User: The target is the chemotaxis protein CheZ from Methylocella, possibly a single domain of it.

Target sequence (residues unprefixed): MTAHSKPDAGSLHAPMADVLDRVAYELSQLSGSLSHVETLVGPLILKAARRDAQLVRQIQDLDHIRQKMQALADFLAALALGAPDQCRVDAIAAARLINLADLAARLTFSDADKAARQGEWGDCELF

Starting antibody Fv (heavy chain H: and light chain L:, each numbered sequentially): VH: EVQLVESGGGLVQPGGSLRLSCAASGFTISTSEMHWVRQAPGKGLEWVAAIDPYDGSTYYADSVKGRFTISADTSKNTAYLQMNSLRAEDTAVYYCSRYRVAAGFVVWGQGTLVTVSS VL: DIQMTQSPSSLSASVGDRVTITCRASQDVNNFLAWYQQKPGKAPKLLIYSASNLLSGVPSRFSGSRSGTDFTLTISSLQPEDFATYYCQQSFNYPYTFGQGTKVEIK

In silico complex, binder last:
Amino acid sequence: MTAHSKPDAGSLHAPMADVLDRVAYELSQLSGSLSHVETLVGPLILKAARRDAQLVRQIQDLDHIRQKMQALADFLAALALGAPDQCRVDAIAAARLINLADLAARLTFSDADKAARQGEWGDCELF
Amino acid sequence: EVQLVESGGGLVQPGGSLRLSCAASGFTISTSEMHWVRQAPGKGLEWVAAIDPYDGSTYYADSVKGRFTISADTSKNTAYLQMNSLRAEDTAVYYCSRYRVAAGFVVWGQGTLVTVSS
Amino acid sequence: DIQMTQSPSSLSASVGDRVTITCRASQDVNNFLAWYQQKPGKAPKLLIYSASNLLSGVPSRFSGSRSGTDFTLTISSLQPEDFATYYCQQSFNYPYTFGQGTKVEIK
């Protein structure tokens, strides 16, 4: 990092529209990953679950989770499209709660290499 | 209020070079994916290149890889496409566009024509 | 690379007709599919994103749907301002790719 400008709260904040767009994208990716898992393992689990109503219910719950993720993604994408670019938020402060370094970097428009220098990050990309 | 304005198109001979500019107003490119999309006369749309300004990642169509370079100057709020070793098949209207990763190409410029001809 | 195959390449229709344009992806693109309208001499406009979500300000006669890797754009009652070329586009993987376009003309 070279010379540090004199930031204020506005200059350290990201446009809310861009943050919402990135969160919407992440949720949509997760929804797609769940759909993929359901396609691969659903028939096998349903065959095993013929005699176990609790397993059938758990499979249906998973689809409900996927549907909610996609609905939230659609909602956030629409908010991002309608939000004025002048409306800014402190995404960096919020992202400090995120233990997944690549996700935190994607949501804060920050260099993943900078975040990685602070330690090893958990990466749950089995999708 | 949100606008993209391309410039720098023109007539150039094969093997020549040209630099296109895309000036953005009403939003900051430092947090936006900027893309170039081209359209040859009478033909469809072809994606060309993308840049994510916050980490500098760049992506190219195979047809231009190694010859074209996308870049951005966040202090001028402007994206660029450096085009080298131009060929006749690069003749097209070049659009820059702001990309929303959850939606698509939400803002387009008016386009700038590049003609590569002997 | 993911190929997007649109059909038909052109069609002729009258005002009031229902128009259907299809787009097939060569592999799974999830919901990362958009539809654009382009009139001669103008830049494309986004109509539909995420396969079925209508952009604000786009008339409700436009709709999009998905079945697996098959995507459909429907105009329920064609209006004079809808005569244009339509493109689908995937953004699941780079390189992003467009369909070859469908020209909708006056019959």
């Amino acid at each position: 990092m070279t010379a540090h400008s004199k930031p204020d709260a506005g200059s350290l904040h990201a446009p809310m529209a861009d943050v919402l767009d990135r969160v919407a994208y992440e949720l949509s990716q997760l929804s797609g990953s769940l759909s993929h898992v359901e396609t691969l393992v659903g028939p096998l689990i349903l065959k095993a679950a013929r005699r176990d109503a609790q397993l059938v219910r758990q499979i249906q719950d998973l689809d409900h989770i996927r549907q909610k993720m996609q609905a939230l993604a659609d909602f956030l994408a629409a908010l991002a499209l309608g939000a004025p670019d002048q409306c800014r938020v402190d995404a960096i402060a919020a992202a400090r709660l995120i233990n997944l370094a690549d996700l935190a970097a994607r949501l804060t428009f920050s260099d993943a290499d900078k975040a990685a220098r602070q330690g090893e990050w958990g990466d749950c990309e089995l999708f | 209020e949100v606008q993209l304005v391309e410039s720098g198109g023109g007539l150039v001979q094969p093997g020549g070079s040209l630099r296109l500019s895309c000036a953005a107003s009403g939003f900051t490119i430092s947090t936006s994916e900027m893309h170039w999309v081209r359209q040859a006369p009478g033909k469809g749309l072809e994606w060309v290149a993308a840049i994510d300004p916050y980490d500098g990642s760049t992506y190219y169509a195979d047809s231009v890889k190694g010859r074209f370079t996308i870049s951005a100057d966040t202090s001028k709020n402007t994206a660029y496409l450096q085009m080298n070793s131009l060929r006749a098949e690069d003749t097209a209207v070049y659009y820059c566009s702001r990309y929303r990763v959850a939606a698509g190409f939400v803002v387009w410029g008016q386009g700038t024509l590049v003609t590569v001809s002997s | 690379d993911i190929q997007m195959t649109q059909s038909p390449s052109s069609l002729s229709a009258s005002v009031g007709d229902r128009v259907t344009i299809t787009c097939r992806a060569s592999q799974d693109v999830n919901n990362f599919l958009a539809w654009y309208q382009q009139k001669p001499g103008k830049a494309p406009k986004l109509l539909i994103y995420s396969a079925s979500n209508l952009l604000s300000g786009v008339p409700s006669r436009f709709s999009g749907s998905r079945s697996g890797t098959d995507f459909t754009l429907t105009i329920s009652s064609l209006q004079p301002e809808d005569f244009a070329t339509y493109y689908c586009q995937q953004s699941f993987n780079y390189p992003y790719t467009f369909g070859q376009g469908t020209k909708v003309e006056i019959k």

Reply: All structures and outcomes here are a model's predictions, plausible but not checked by experiment.

User: The first variant is H:Phe105Pro/H:Val106Pro/L:Ser91Thr. Only H:Val106 has a steady contact, with Leu81. What happens?

Reply: By the model, it is far less likely to bind, and no reliable pose emerges. Adjacent prolines may distort the base of CDR-H3, though the edits cannot be judged separately.

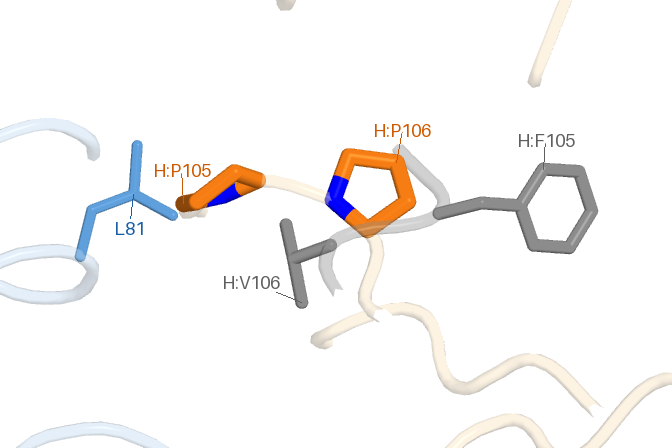
H:Val106Pro and H:Phe105Pro near Leu81, laid onto the earlier pose, with old side chains gray, new ones orange and target residues blue. Here and below, any dashes link polar atoms that lie close in one sampled model; a bond that most other predictions lack is treated as absent in the text.

User: What about L:Tyr49Trp? This framework tyrosine rests against Leu81.

Reply: The predicted chance of binding is about the same. The larger ring spreads over Asp74, Ala77 and Ala78 as well as Leu81, but the extra coverage alone brings no clear gain.

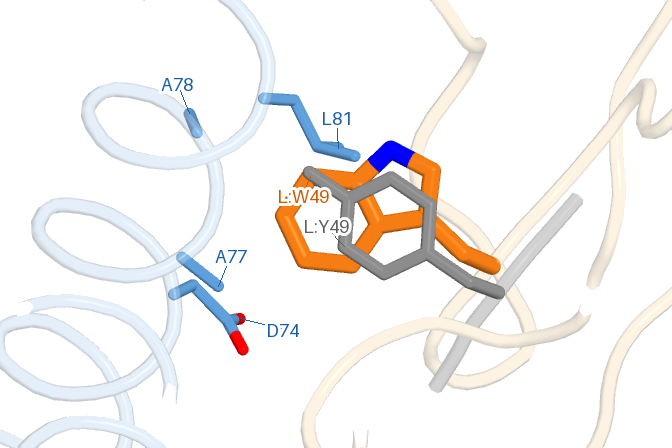
L:Tyr49Trp with Asp74, Ala77, Ala78 and Leu81.

User: And H:Thr28Val/L:Asn31Ser/L:Asn53Ile? H:Thr28 grazes Pro15, L:Asn31 grazes Gln70, and L:Asn53 hydrogen-bonds to Asp74.

Reply: The model finds this less likely to bind and cannot place it with confidence. Isoleucine has no side-chain donor for Asp74, which may contribute. The starting sequence remains the working design.

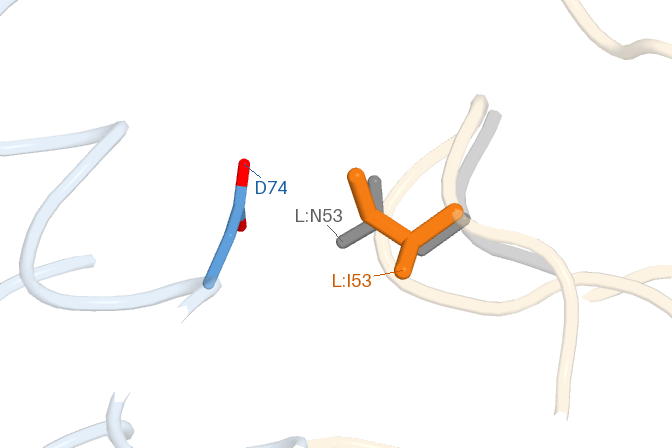
L:Asn53Ile beside Asp74.

User: How does H:Thr31Ile/H:Tyr54Met/H:Ala103Leu fare? H:Thr31 hydrogen-bonds to Asp18 and touches Pro15 and Phe109, H:Tyr54 lies against Phe109, and H:Ala103 meets Leu81.

Reply: Binding becomes far less likely in the model, with no dependable pose. Possible causes include losing the hydroxyl that serves Asp18, losing the ring beside Phe109, and crowding at Leu81.

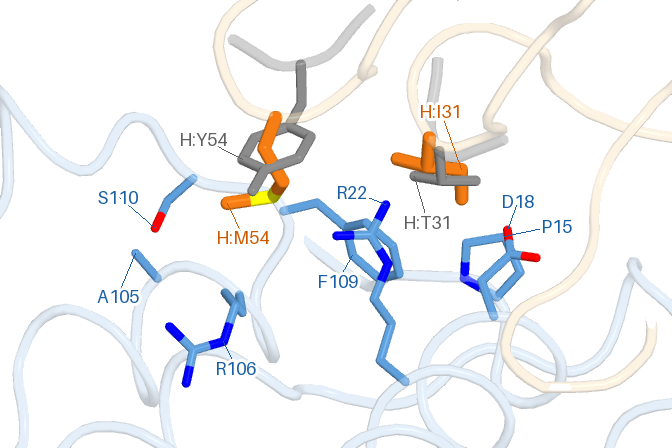
H:Tyr54Met and H:Thr31Ile laid onto the earlier pose, near Pro15, Asp18 and Phe109.

User: Next is H:Val101Leu/L:Tyr49Trp. H:Val101 touches Asp21 and Tyr25, and its backbone hydrogen-bonds to Asp21. L:Tyr49 sits on Leu81.

Reply: This variant is more likely to bind, by the model, and becomes the working design. H:Leu101 keeps the backbone bond and lies against Arg22 and Tyr25. L:Trp49 again covers the helix from Asp74 to Leu81, and L:Ser50 gains a hydrogen bond to Asp74. Since the tryptophan alone changes little, the leucine's longer reach probably matters, by itself or in combination.

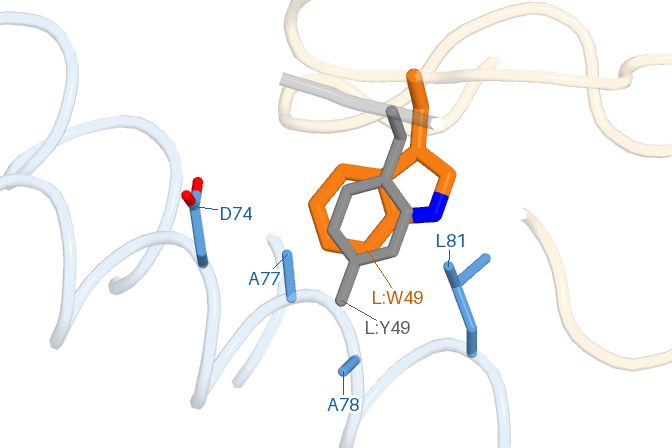
L:Tyr49Trp against Asp74, Ala77, Ala78 and Leu81.

User: What does H:Tyr54Gly/H:Tyr99Leu do? In the working design, H:Tyr54 touches Ala105 and Arg106, while H:Tyr99 has no lasting contact.

Reply: The model rates it more likely to bind, so both edits carry forward. The pose shifts, and the backbone of H:Gly54 hydrogen-bonds to Ser110. H:Leu99 has no steady target contact either. Removing the ring may let CDR-H2 settle differently, but an indirect effect of the leucine is also possible.

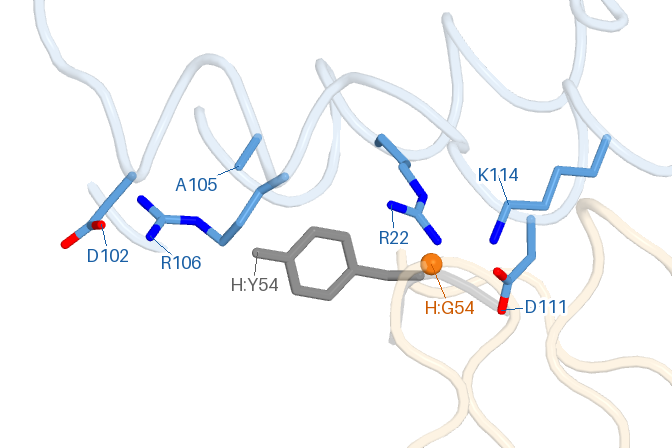
H:Tyr54Gly with Arg22, Ala105, Arg106 and Asp111.

User: Then comes H:Asp52Asn/H:Gly54Tyr/L:Tyr94Met. H:Asp52 forms a salt bridge with Arg22, H:Gly54 has its bond to Ser110, and L:Tyr94 makes no steady contact.

Reply: Predicted binding is again more likely, making this the working design. In another shift of pose, H:Asn52 hydrogen-bonds to Asp111 and the Phe109 backbone, and H:Tyr54 lies on Phe109. L:Met94 nestles against Arg117 and Gln118, pairing backbones with Arg117, which also gains a salt bridge from H:Glu33. A neutral amide probably suits the neighborhood of Asp111 better than an acid, though no single edit can take the credit.

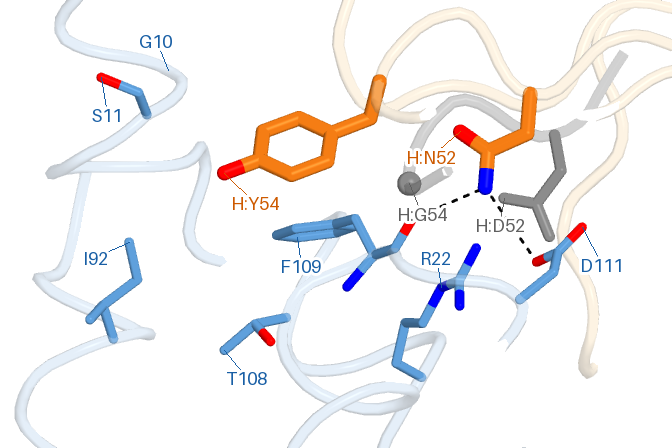
H:Gly54Tyr and H:Asp52Asn near Arg22, Phe109 and Asp111, with the old binder laid onto the new pose.

User: What of H:Leu101Ile/L:Trp49Tyr? The leucine touches Arg22 and Tyr25, and the tryptophan spans Asp74 to Leu81.

Reply: That pair is less likely to bind, according to the model. H:Ile101 keeps the Asp21 bond and Tyr25 contact but misses Arg22, and L:Tyr49 reaches only Leu81. Isoleucine branches close to the backbone, like the original valine, so shorter reach at one or both positions may explain the decline.

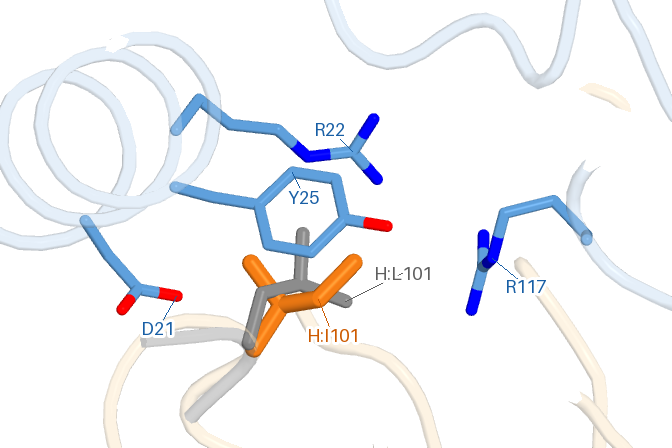
H:Leu101Ile among Asp21, Arg22, Tyr25 and Arg117.

User: Consider H:Thr28Tyr/H:Val106Gln/L:Asn30Gln. H:Thr28 now hydrogen-bonds to Asp85 through its backbone, H:Val106 touches Leu81, and L:Asn30 touches Gly32.

Reply: The modelled likelihood of binding falls steeply. Both glutamines keep their predecessors' contacts, but H:Tyr28 only brushes Asp85 and Arg88. The pose moves, and H:Thr31 and H:Asn52 lose hold of Phe109. The bulky ring may dislodge CDR-H1, although either glutamine could contribute.

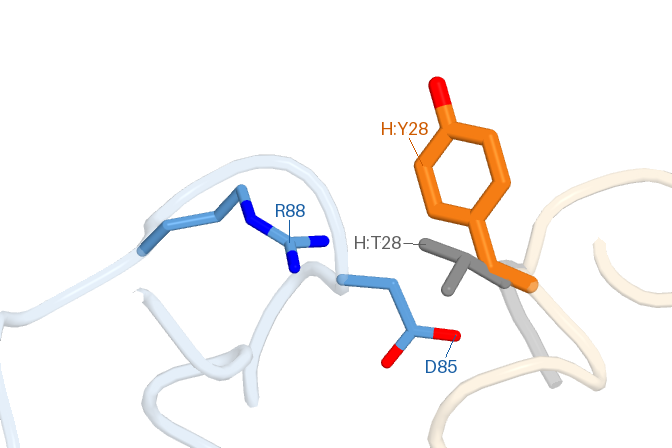
H:Thr28Tyr beside Asp85 and Arg88.

User: And H:Ser57Asp/H:Leu101Phe? The serine touches Asp111, and the leucine sits against Arg22 and Tyr25.

Reply: It is about as likely to bind as the working design, by the model. H:Phe101 preserves the leucine's contacts, suggesting room for a ring. H:Asp57 puts a negative charge near Asp111, which loses its bond to H:Asn52. The edits may be harmless or may offset each other.

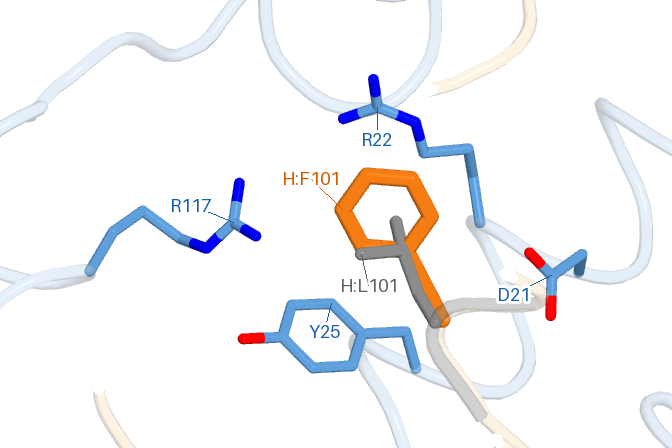
H:Leu101Phe with Asp21, Arg22, Tyr25 and Arg117.

User: What happens with H:Tyr59Trp? The tyrosine hydrogen-bonds to Asp111 and lies against Lys114, Arg117 and Gln118.

Reply: This edit makes binding more likely in the model and joins the working design. Tryptophan contacts the same residues, giving up the Asp111 hydrogen bond for one to the Lys114 backbone. Its broad ring probably fits well against the long lysine, arginine and glutamine side chains.

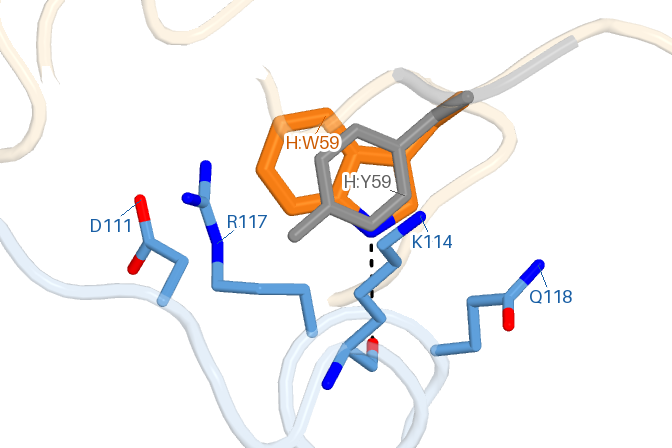
H:Tyr59Trp with Asp111, Lys114, Arg117 and Gln118.

User: How about H:Leu101Asp/L:Tyr96Ile? H:Leu101 still lies on Arg22 and Tyr25, and L:Tyr96 hydrogen-bonds to Arg117.

Reply: By the model, this one is less likely to bind. H:Asp101 forms salt bridges with Arg22 and Lys114 but sits near the like-charged Asp21. L:Ile96 loses touch with the target, and H:Trp59 loses its bond to Lys114. Repulsion and lost hydrogen bonds may outweigh the new charge pairs.

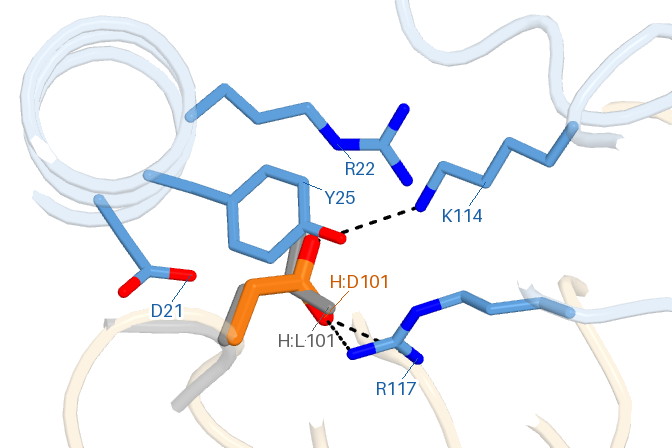
H:Leu101Asp among Asp21, Arg22, Tyr25, Lys114 and Arg117.

User: What about H:Asn52Val/H:Asp55Ser? H:Asn52 bonds to Asp111 and the Phe109 backbone. H:Asp55 bonds to the Asp111 backbone, close to that residue's negative charge.

Reply: The model sees little difference. H:Val52 only skims Arg22, Phe109 and Asp111, while H:Ser55 hydrogen-bonds to the Phe109 backbone and touches Ser110. The serine may compensate by taking over that bond and removing a repulsion.

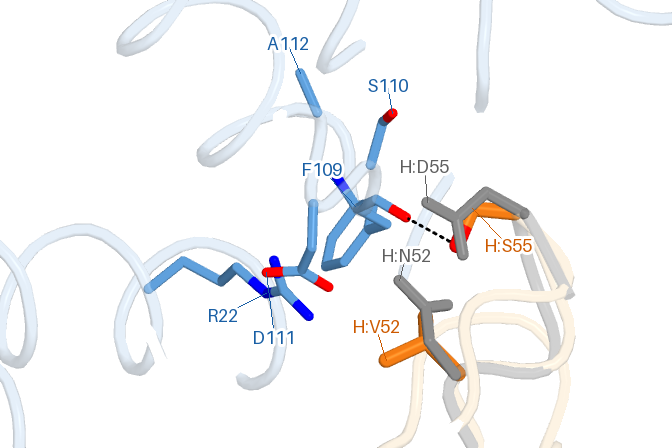
H:Asp55Ser and H:Asn52Val near Arg22, Phe109, Ser110 and Asp111.

User: Now take H:Leu101Pro/L:Met94Tyr. Their current backbone bonds go to Asp21 and Arg117 respectively, with the leucine also touching Arg22 and Tyr25, and the methionine Arg117 and Gln118.

Reply: The variant is much less likely to bind in the prediction. Proline has no backbone NH to offer Asp21 and retains only Tyr25, while L:Tyr94 makes no steady contact. The pose shifts, breaking the salt bridge from H:Glu33 to Arg117. Losing anchors in separate parts of the interface probably explains the size of the drop.

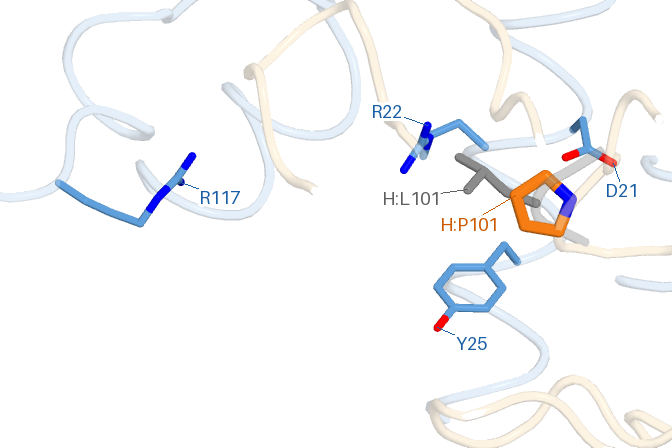
H:Leu101Pro with Asp21, Arg22, Tyr25 and Arg117.

User: And H:Phe27Gly/H:Leu101Tyr? The phenylalanine rests on Asp85, and the leucine on Arg22 and Tyr25.

Reply: Its modelled prospects are essentially unchanged. H:Gly27 scarcely reaches Asp85. H:Tyr101 keeps the leucine's contacts, hydrogen-bonds to Arg22 and extends to Arg117, while H:Arg98 loses its salt bridge with Asp18. A ring again seems to fit, though gains and losses may cancel.

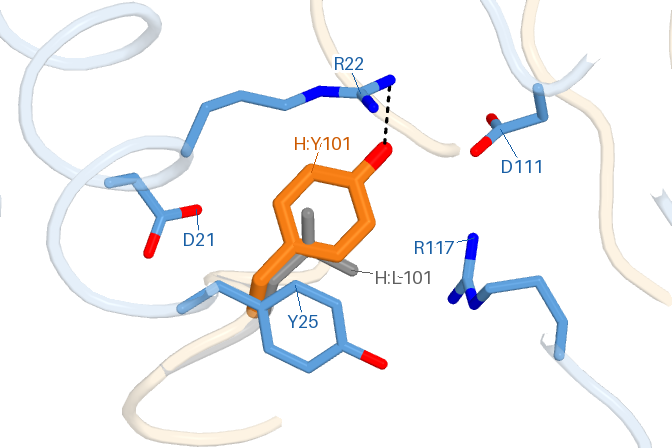
H:Leu101Tyr among Asp21, Arg22, Tyr25, Asp111 and Arg117.

User: What does L:Leu55Ile do? The leucine now only grazes Leu81.

Reply: Binding is neither more nor less likely, by the model. Isoleucine makes the same glancing contact, and H:Ala103 slips off Leu81. A conservative swap at the rim probably has little to change.

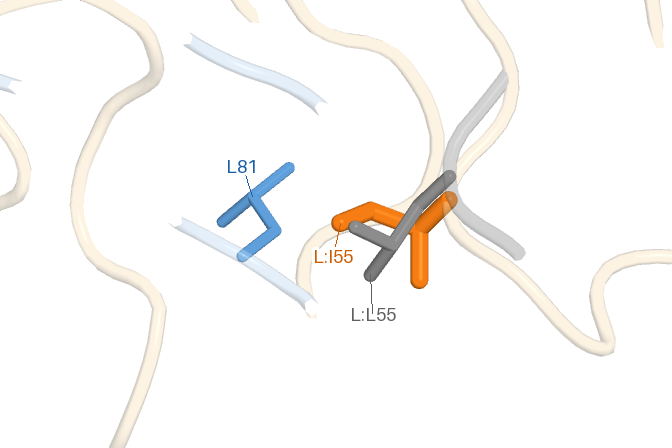
L:Leu55Ile beside Leu81.

User: How does H:Thr31Lys/H:Thr58Trp/L:Asn31Ser fare? H:Thr31 hydrogen-bonds to Asp18 and touches Phe109, H:Thr58 brushes Lys114, and L:Asn31 touches Gln70.

Reply: The model makes it far less likely to bind. H:Lys31 keeps Phe109 but loses Asp18, despite their opposite charges. H:Trp58 finds no steady partner, and L:Ser31 only skims Ser28 and Gln70. The pose shifts, and H:Thr28 loses its bonds to Asp85 and Arg88. Lysine may be too long for this spot, but the other edits could share the blame.

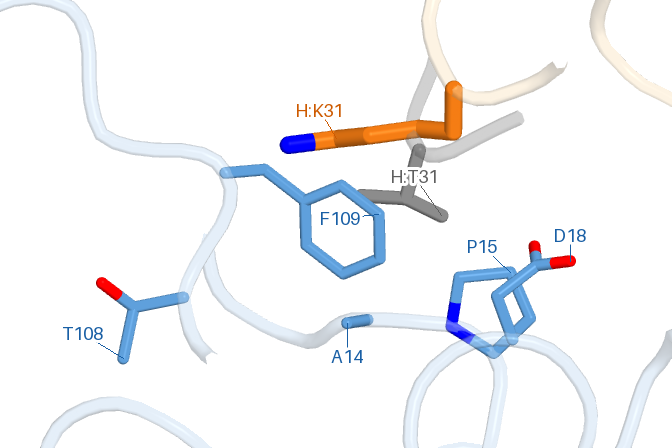
H:Thr31Lys near Pro15, Asp18, Thr108 and Phe109.

User: Which design is best overall, and what does this target want?

Reply: The best is the working design completed by H:Tyr59Trp, which also carries H:Asp52Asn/H:Tyr99Leu/H:Val101Leu/L:Tyr49Trp/L:Tyr94Met. By the model, it is far more likely to bind than the start, with a confidently predicted interface.

Its sequence is: VH: EVQLVESGGGLVQPGGSLRLSCAASGFTISTSEMHWVRQAPGKGLEWVAAINPYDGSTWYADSVKGRFTISADTSKNTAYLQMNSLRAEDTAVYYCSRLRLAAGFVVWGQGTLVTVSS VL: DIQMTQSPSSLSASVGDRVTITCRASQDVNNFLAWYQQKPGKAPKLLIWSASNLLSGVPSRFSGSRSGTDFTLTISSLQPEDFATYYCQQSFNMPYTFGQGTKVEIK

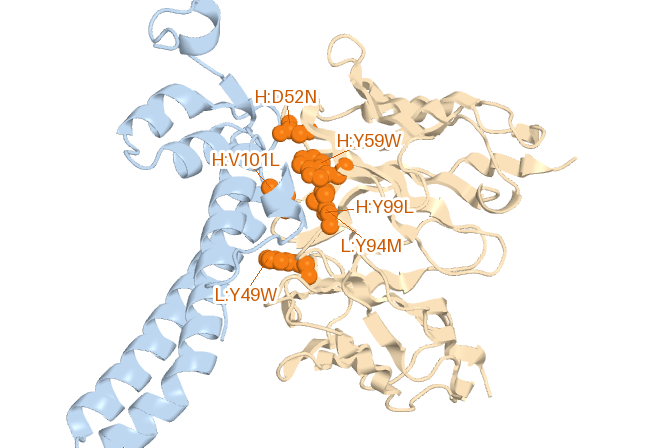
The whole final complex, with the target pale blue, the binder pale orange and side chains that differ from the start as orange spheres.

At the helix bearing Asp18 and Asp21, the predictions favor H:Arg98 and H:Arg100 pairing with Asp18, and CDR-H3 backbone bonds to Asp21. H:101 suits leucine against Arg22 and Tyr25, with aromatic rings apparently tolerated, and L:Phe32 covers Tyr25 from the light chain. Along Asp74 to Leu81, the favored design offers the broad L:Trp49, polar L:Ser50 and L:Asn53, and small nonpolar H:Ala103 and H:Val106.

From Phe109 to Gln118, the predictions favor tryptophan at H:59, the only gain from a lone edit, alongside L:Met94, H:Glu33 and L:Tyr96 around Arg117, and a neutral hydrogen-bond donor for the Phe109 backbone.

They argue against prolines in CDR-H3, an acid at H:101, and replacing the small polar threonines at H:28 and H:31, though each warning comes from variants with several edits.